Tuning a minibinder against a GatB/YqeY domain protein

The starting design was a helical minibinder of 90 residues, modelled with its first and third helices lying against a GatB/YqeY domain-containing protein from Candidatus Magasanikbacteria. All structures and binding effects here came from computation, not experiment.

Target: MNTKEKIEQDAVVALKNKESRLSILRMLKTALQNAIIEKRGKENNPQVELTEEEVLSIIRRQIKQLKDALVDFAKANRTELLEKAQEEIIVLEQYLPAELTVEEVAKLVDEAIKELSATAKDLGKVMGLVMKKAGGRAEGNTVKELVSKKLV

Starting binder: MKEEEKLLEELIKEVKKYNEKKNEIEEKLADEDDIDEILDFFKKPFKKFIEVIKYYAKGGNLKIRAIVLKVAGEIKKDFMREVEVVKENQ

In silico complex, binder last:
Amino acid sequence: MNTKEKIEQDAVVALKNKESRLSILRMLKTALQNAIIEKRGKENNPQVELTEEEVLSIIRRQIKQLKDALVDFAKANRTELLEKAQEEIIVLEQYLPAELTVEEVAKLVDEAIKELSATAKDLGKVMGLVMKKAGGRAEGNTVKELVSKKLV
Amino acid sequence: MKEEEKLLEELIKEVKKYNEKKNEIEEKLADEDDIDEILDFFKKPFKKFIEVIKYYAKGGNLKIRAIVLKVAGEIKKDFMREVEVVKENQ
């Protein structure tokens, strides 16, 4: 069962059980619907679906928007909105795969450097290949730090 | 292709409006026990949404019509599933 299907199933469960997470799951479903329509239009294909990576990207974008809003809510002393946004972030993070450890990222960096026969001039190429291999489970800053250390 | 992009933008707007109305209705009805009133609130916005989408489907080429109809079908399936849950909670 892919992430989109899990979200849809969880929204049904939240509706049945009158759970507070229902609102953020519906917001996420709407974001996915809009992305599906846009993709079908751009590709001129009514049958195309979102890939797993595209679903995860949308979830990360929603989390980023909520995290940015936390700063504003904290500055304005909007405690209720702050707490709601924090709860919503926790719900959304449950759909993301576990992040790779520093050791796992370091292994991908070593593989990418070897595959590309990279030198210090190839930082961007190594970064790109590592991010692709990581499948969205690694932060760009962490990868950049490790690549920079290993290309010295 | 600009006219087709505009039709798809309008479809996205209508999907967003429908979903916002649906969520407003459910928030208002969270404590209601009258299932017939709940179902009536779902029926009217959904019927209006389908009528609007059929109107835009007439204006597009075959691929745009197929996209609009696919989206309408997916929303109908989702709507019917939520109606079933509301019925089960009674």
């Amino acid at each position: 069962m892919n992430t989109k299907e899990k979200i849809e199933q969880d929204a049904v469960v939240a509706l049945k059980n009158k759970e507070s997470r229902l609102s953020i799951l519906r917001m996420l479903k709407t974001a996915l619907q809009n992305a599906i329509i846009e993709k079908r239009g751009k590709e001129n294909n009514p049958q195309v679906e979102l890939t797993e990576e595209e679903v995860l990207s949308i979830i990360r974008r929603q989390i980023k928007q909520l995290k940015d809003a936390l700063v504003d809510f904290a500055k304005a002393n909007r405690t209720e909105l702050l707490e709601k946004a924090q709860e919503e972030i926790i719900v959304l993070e449950q759909y993301l795969p576990a992040e790779l450890t520093v050791e796992e990222v370091a292994k991908l960096v070593d593989e990418a450097i070897k595959e590309l026969s990279a030198t210090a001039k190839d930082l961007g190429k190594v970064m790109g290949l590592v991010m692709k291999k990581a499948g969205g489970r690694a932060e760009g800053n962490t990868v950049k730090e490790l690549v920079s250390k290993k290309l010295v | 292709m600009k006219e087709e992009e505009k039709l798809l933008e309008e479809l996205i707007k209508e999907v967003k409006k429908y979903n916002e109305k649906k969520n407003e209705i459910e928030e208002k009805l969270a404590d209601e026990d009258d299932i017939d009133e709940i179902l009536d609130f779902f029926k009217k916005p959904f019927k209006k949404f389908i009528e609007v989408i059929k109107y835009y489907a007439k204006g597009g080429n075959l691929k745009i019509r197929a996209i609009v109809l696919k989206v309408a079908g997916e929303i109908k399936k989702d709507f019917m599933r939520e109606v079933e849950v509301v019925k089960e909670n009674q």

The binder's first helix ran along the target helix from R26 to G41. Its third reached from the target's N44–P46 loop, past R40 and K29, to L15 and K16. Below, residues belong to the binder unless marked as the target's, and each candidate was built on the running best and compared with it.

1. The first candidate was L8Y+L11R+E82L. L8 had rested on target G41 and L11 on target I37, while E82 touched target L15 and formed a salt bridge with target R26. Computed binding went down sharply, and no reliable pose emerged. Losing the charge pair may have hurt, as may putting arginine against a hydrophobic side chain.

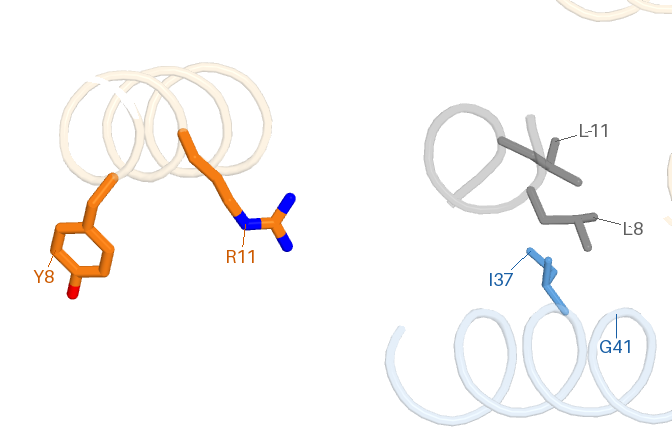
L8Y and L11R near target I37 and G41, with old side chains in gray, new ones in orange and target residues in blue. Each close-up shows one of several predicted models, with close polar atoms joined by dashes; the text follows the consensus of the predictions, so the two can differ.

2. E74Y+E82P+N89E replaced two acids that paired with target arginines, E74 with R40 and E82 with R26, plus an asparagine hydrogen-bonded to the backbone of target K16. The set was predicted to weaken binding greatly, leaving the binder's placement uncertain. Neither salt bridge could survive these substitutions, and proline may also have disrupted the third helix.

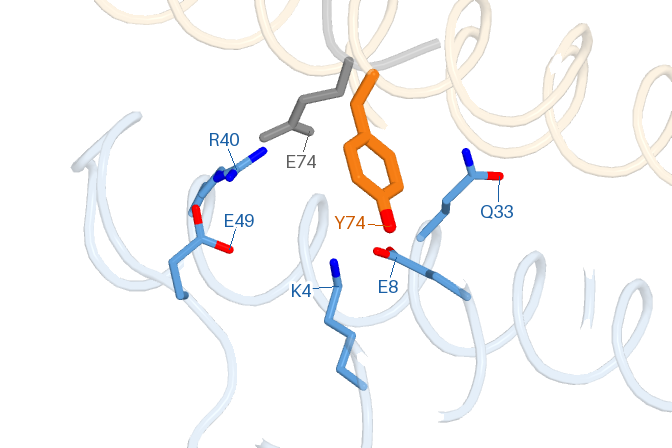
E74Y with target Q33, R40 and E49.

3. L8Y+E82W+V85Q changed the leucine on target G41, the glutamate by target L15 and R26, and a valine lying against target L15 and K16. Computed binding fell steeply, again without a trustworthy pose. All three candidates so far had removed E82, making its loss a suspect, though it never changed alone.

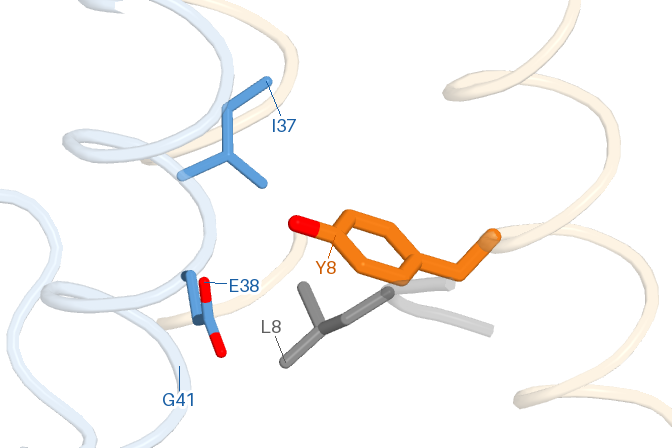
L8Y beside target I37, E38 and G41.

4. I35L+V68G altered positions in the second and third helices that had no steady contact with the target. The pair was predicted to strengthen binding and became the running best. Neither new residue reached the target, but the first helix's contacts shifted. K16 gained a salt bridge with target E38, N19 switched a hydrogen bond from target T30 to N34, and L11 left target I37. K22 also lost its close approach to the similarly charged target R26. The effect was presumably indirect, perhaps through repacking of the helices.

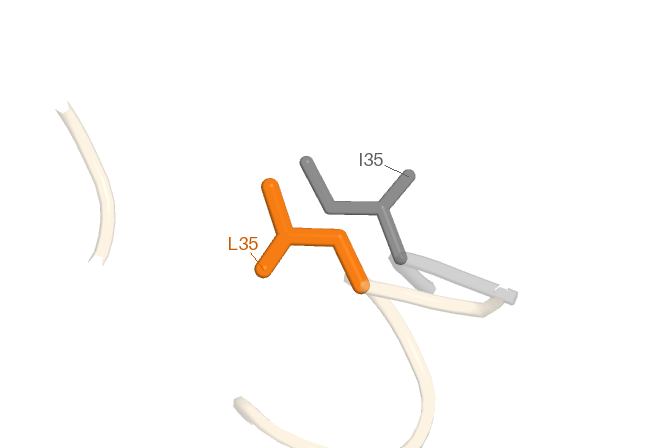
I35L, with no target residue close enough to draw.

5. In L8R+G59L+V71T, L8 had sat on target G41, V71 had touched target I37, and G59 had no lasting contact. Computed binding went up, and all three mutations were kept. R8 hydrogen-bonded to the backbone of target G41 and reached target N44, while T71 stayed on target I37 and L59 remained off the interface. Elsewhere, D33 paired with target K18. Arginine plausibly suited the end of the target helix, where backbone carbonyls tend to be free, although its contribution was not isolated.

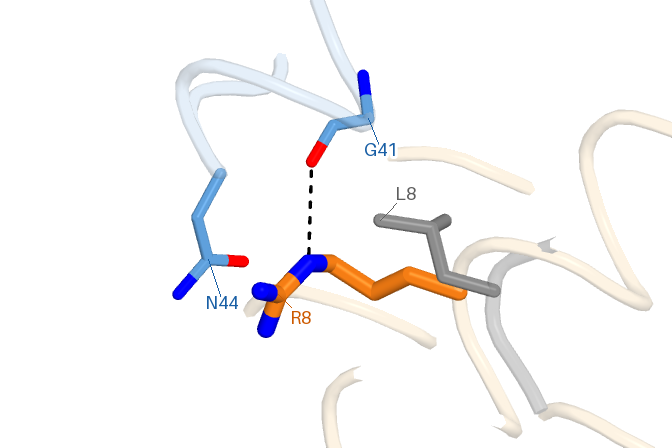
L8R with target G41 and N44.

6. N19K+N89H replaced two hydrogen-bonding asparagines, one linked to target N34 and the other to the backbone of target K16. Predicted binding dropped a long way, and the complex could not be modelled with confidence. An extra lysine may have been unwelcome on a target face already rich in positive charge, but no contacts were available to check that.

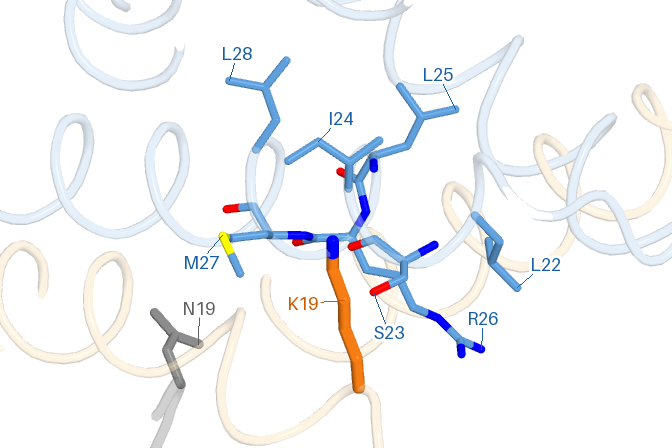
N19K with target residues L22 through L28.

7. L62P+V86L+N89L changed two residues without steady contacts, along with the asparagine bonded to the backbone of target K16. Computed binding rose, giving a new running best. L86 now lay against target L15, L89 only grazed target L15 and K16, and P62 stayed clear. Added hydrophobic contact with target L15 was a likely benefit, and the hydrogen bond from N89 was evidently dispensable here.

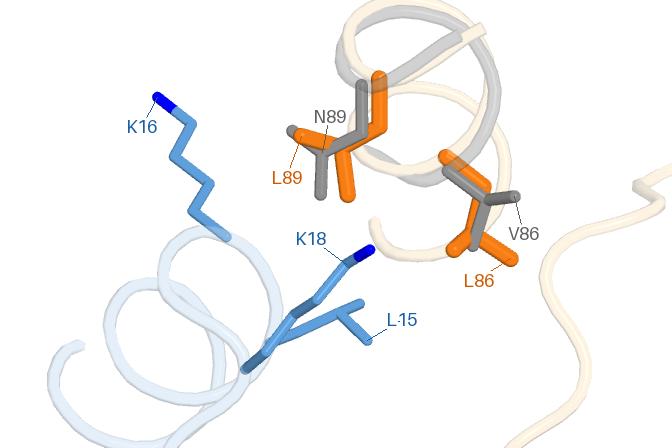
V86L and N89L near target L15, K16 and K18.

8. Before E27D+K63L+K87V, E27 had brushed target M27, K63 had leaned on target N44, and K87 had no regular partner. These mutations were predicted to weaken binding. L63 touched both target N44 and P46, D27 skimmed target R26, and V87 stayed off the target. The contacts did not explain the decline.

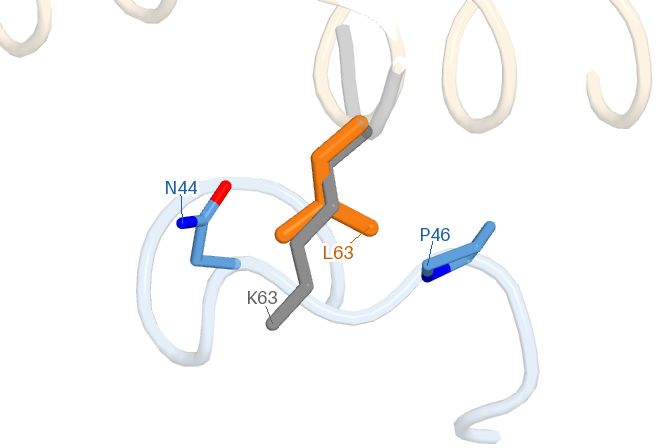
K63L with target N44 and P46.

9. A30I+I64F+A66E enlarged three side chains, of which only A66 had a steady contact, with target P46. Computed binding went down a great deal. E66 still touched target P46, and I30 and F64 made no stable contacts. However, R8 lost its hydrogen bond to target G41 and its contact with target N44, and I12 also left target G41. Added bulk may have nudged the first helix out of position.

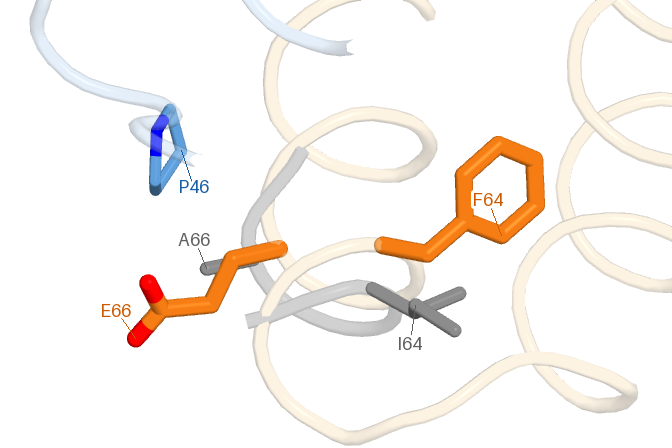
A66E and I64F, shown with target P46.

10. N19L+A30I+A66E repeated the mutations at non-contacting A30 and at A66, beside target P46, and replaced the asparagine bonded to target N34. Computed binding held about level, so the running best stood. L19 nestled against target Q33 and N34, E66 stayed on target P46, and I30 grazed target L15 and R26. E26 lost its salt bridge to target R26 and N23 left target T30, perhaps offset by new backbone hydrogen bonds to target R26 and a pairing of E32 with target K18. Since A30I and A66E were tolerated here, suspicion for the previous drop fell on I64F.

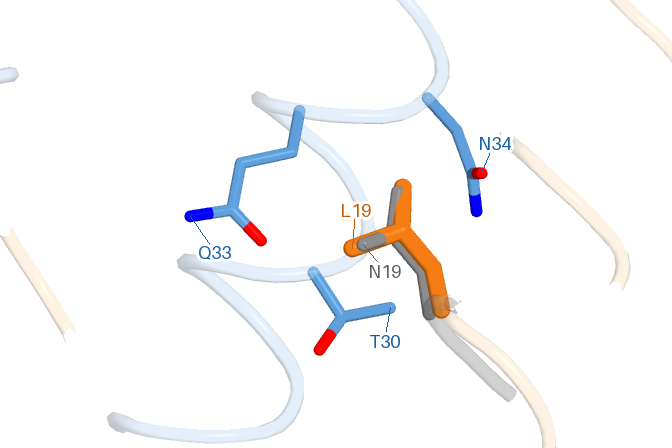
N19L with target T30, Q33 and N34.

11. N19L+E26T+I64F changed the hydrogen-bond partner of target N34, the acid paired with target R26, and non-contacting I64. The predicted result was much weaker binding. L19 again met target Q33 and N34, T26 made a backbone hydrogen bond to target R26 in place of the salt bridge, and F64 just reached target N44. R8 lost target N44, and D33 parted from target K18. With N19L tolerated before, E26T and I64F were the likelier causes.

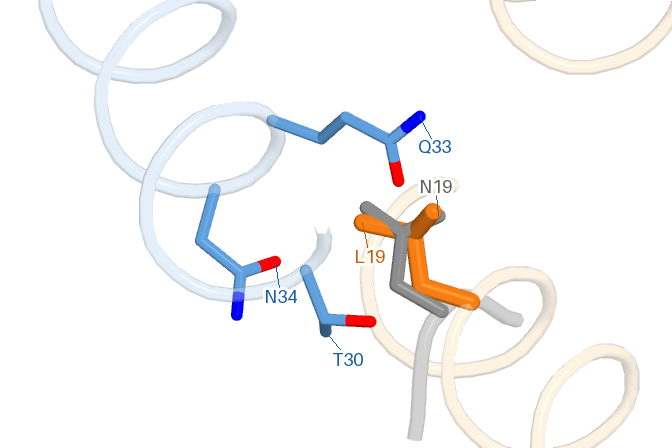
N19L among target T30, Q33 and N34.

12. R8Q+K70Q+E82P replaced three interface residues. R8 had bonded to target G41, K70 had lain against target P46 and the similarly charged R40, and E82 by now bridged to both target R26 and K29. Computed binding plunged, with no dependable pose. Any relief of repulsion at position 70 was apparently outweighed, perhaps by losing R8 and E82 or by proline distorting the helix.

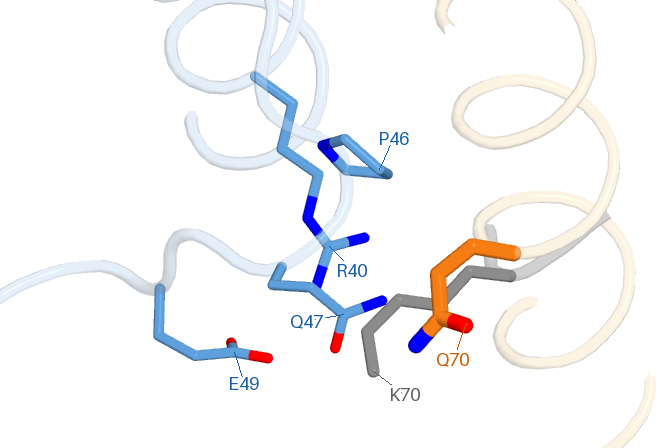
K70Q with target R40, P46, Q47 and E49.

13. K70M+E74G+L89Y changed the lysine on target R40 and P46, the glutamate paired with target R40, and the leucine grazing target L15 and K16. The combination was predicted to weaken binding severely. Y89 hydrogen-bonded to the backbone of target K16, but M70 made only glancing contacts and G74 made no steady ones. N23 also lost target T30, and D33 lost target K18. Stripping packing and a salt bridge from target R40 probably cost more than the tyrosine added.

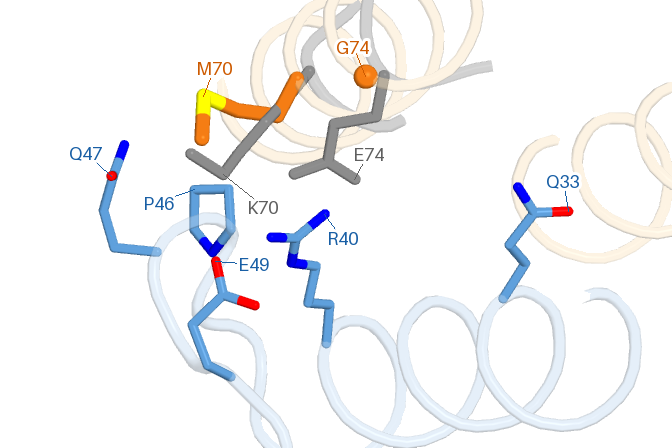
K70M and E74G near target Q33, R40, P46 and E49.

14. I64F+A66E revisited non-contacting I64 and the alanine on target P46, this time as a pair. Computed binding went far down. E66 kept its contact and F64 had no steady one, while R8 again gave up target G41's hydrogen bond and target N44, settling against target I37 and E38. Every candidate carrying I64F had now fared poorly, suggesting that the ring disturbed the binder's own packing.

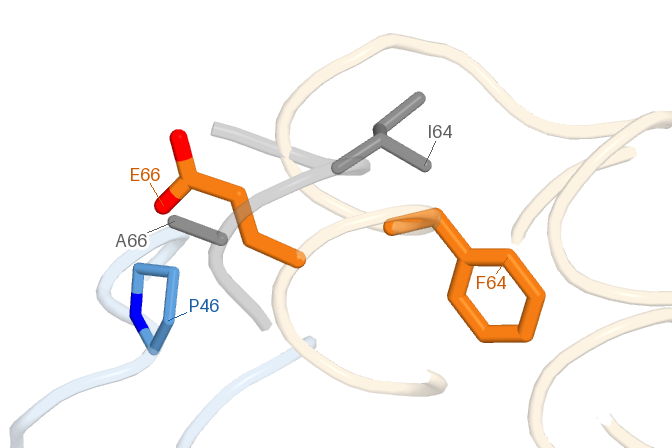
I64F and A66E beside target P46.

15. E26T+I50K altered the acid paired with target R26 and a second-helix isoleucine away from the interface. A large loss of binding was predicted. T26 hydrogen-bonded to target R26 and K50 stayed off the target, but R8 lost its usual links to target G41 and N44. The shorter, uncharged threonine may have held the arginine less well, or lysine may have unsettled the binder's core.

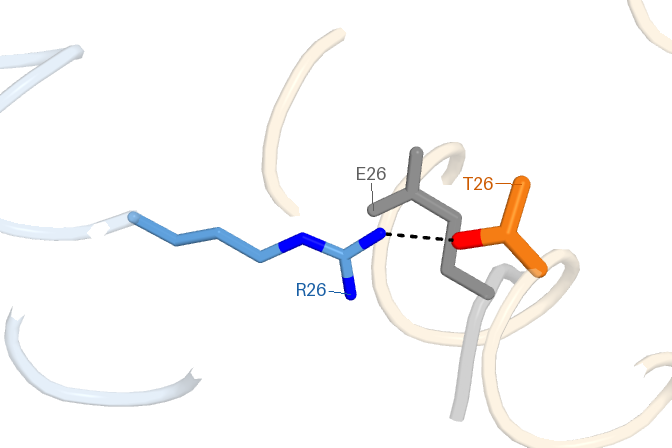
E26T with target R26.

16. In N19T+T71S+V85I, N19 had bonded to target N34, T71 had touched target I37 and bonded to target R40, and V85 had covered target L15 and K16. Computed binding went down. I85 additionally reached target V12, but S71 barely met its neighbours, and T19 lay on target T30 and Q33 without the old hydrogen bond. N23 lost target T30, and D33 lost target K18. A looser middle of the interface may have outweighed the extra contact at its end.

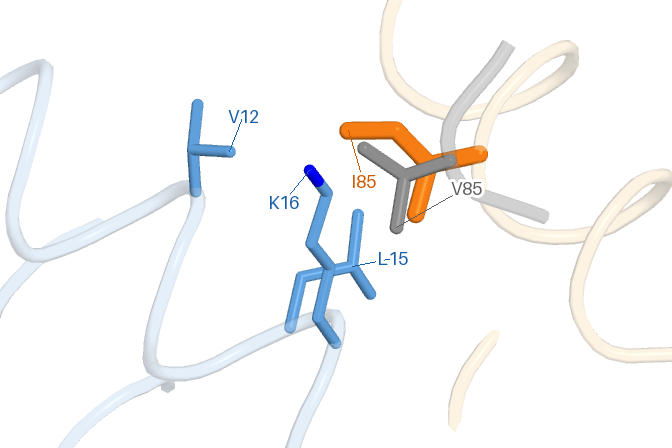
V85I with target V12, L15 and K16.

The best design overall was candidate 7, carrying L8R+I35L+G59L+L62P+V68G+V71T+V86L+N89L. It had a confidently modelled interface and was predicted to bind far better than the starting design.

Final binder: MKEEEKLREELIKEVKKYNEKKNEIEEKLADEDDLDEILDFFKKPFKKFIEVIKYYAKLGNPKIRAIGLKTAGEIKKDFMREVEVLKELQ

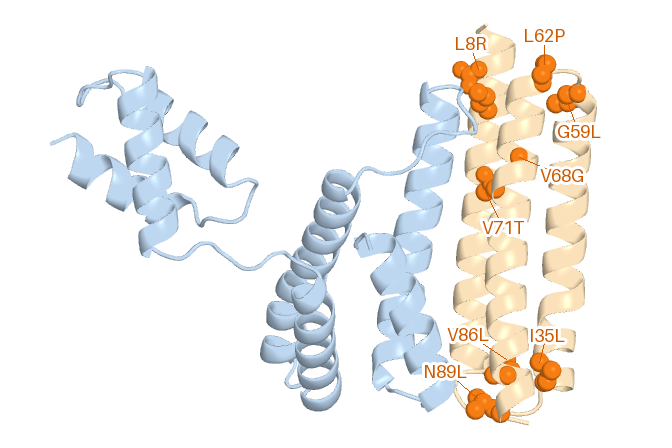
The final complex, with the target in pale blue, the binder in pale orange and side chains that differ from the start as orange spheres.

For this target, the predictions favored acids facing its basic residues: E82 at target R26 and K29, E26 at target R26, D78 at target K29, E74 at target R40 and D33 at target K18. They favored hydrophobic cover too, with I12 and V15 on target I37, I67 along the target's N44–P46 loop, and V85 and L86 on target L15. Polar side chains completed the fit: R8 at the backbone of target G41, K16 at target E38, N23 at target T30 and T71 at target R40. Position 19, facing target N34, suited asparagine and could tolerate leucine.

The predictions argued against replacing E82, E74 or E26, putting proline in the contacting stretch of the third helix, or placing phenylalanine at 64. Mutations always came in groups, so these preferences remain inferences. Positions away from the interface also deserved attention, since changing them could move computed binding in either direction.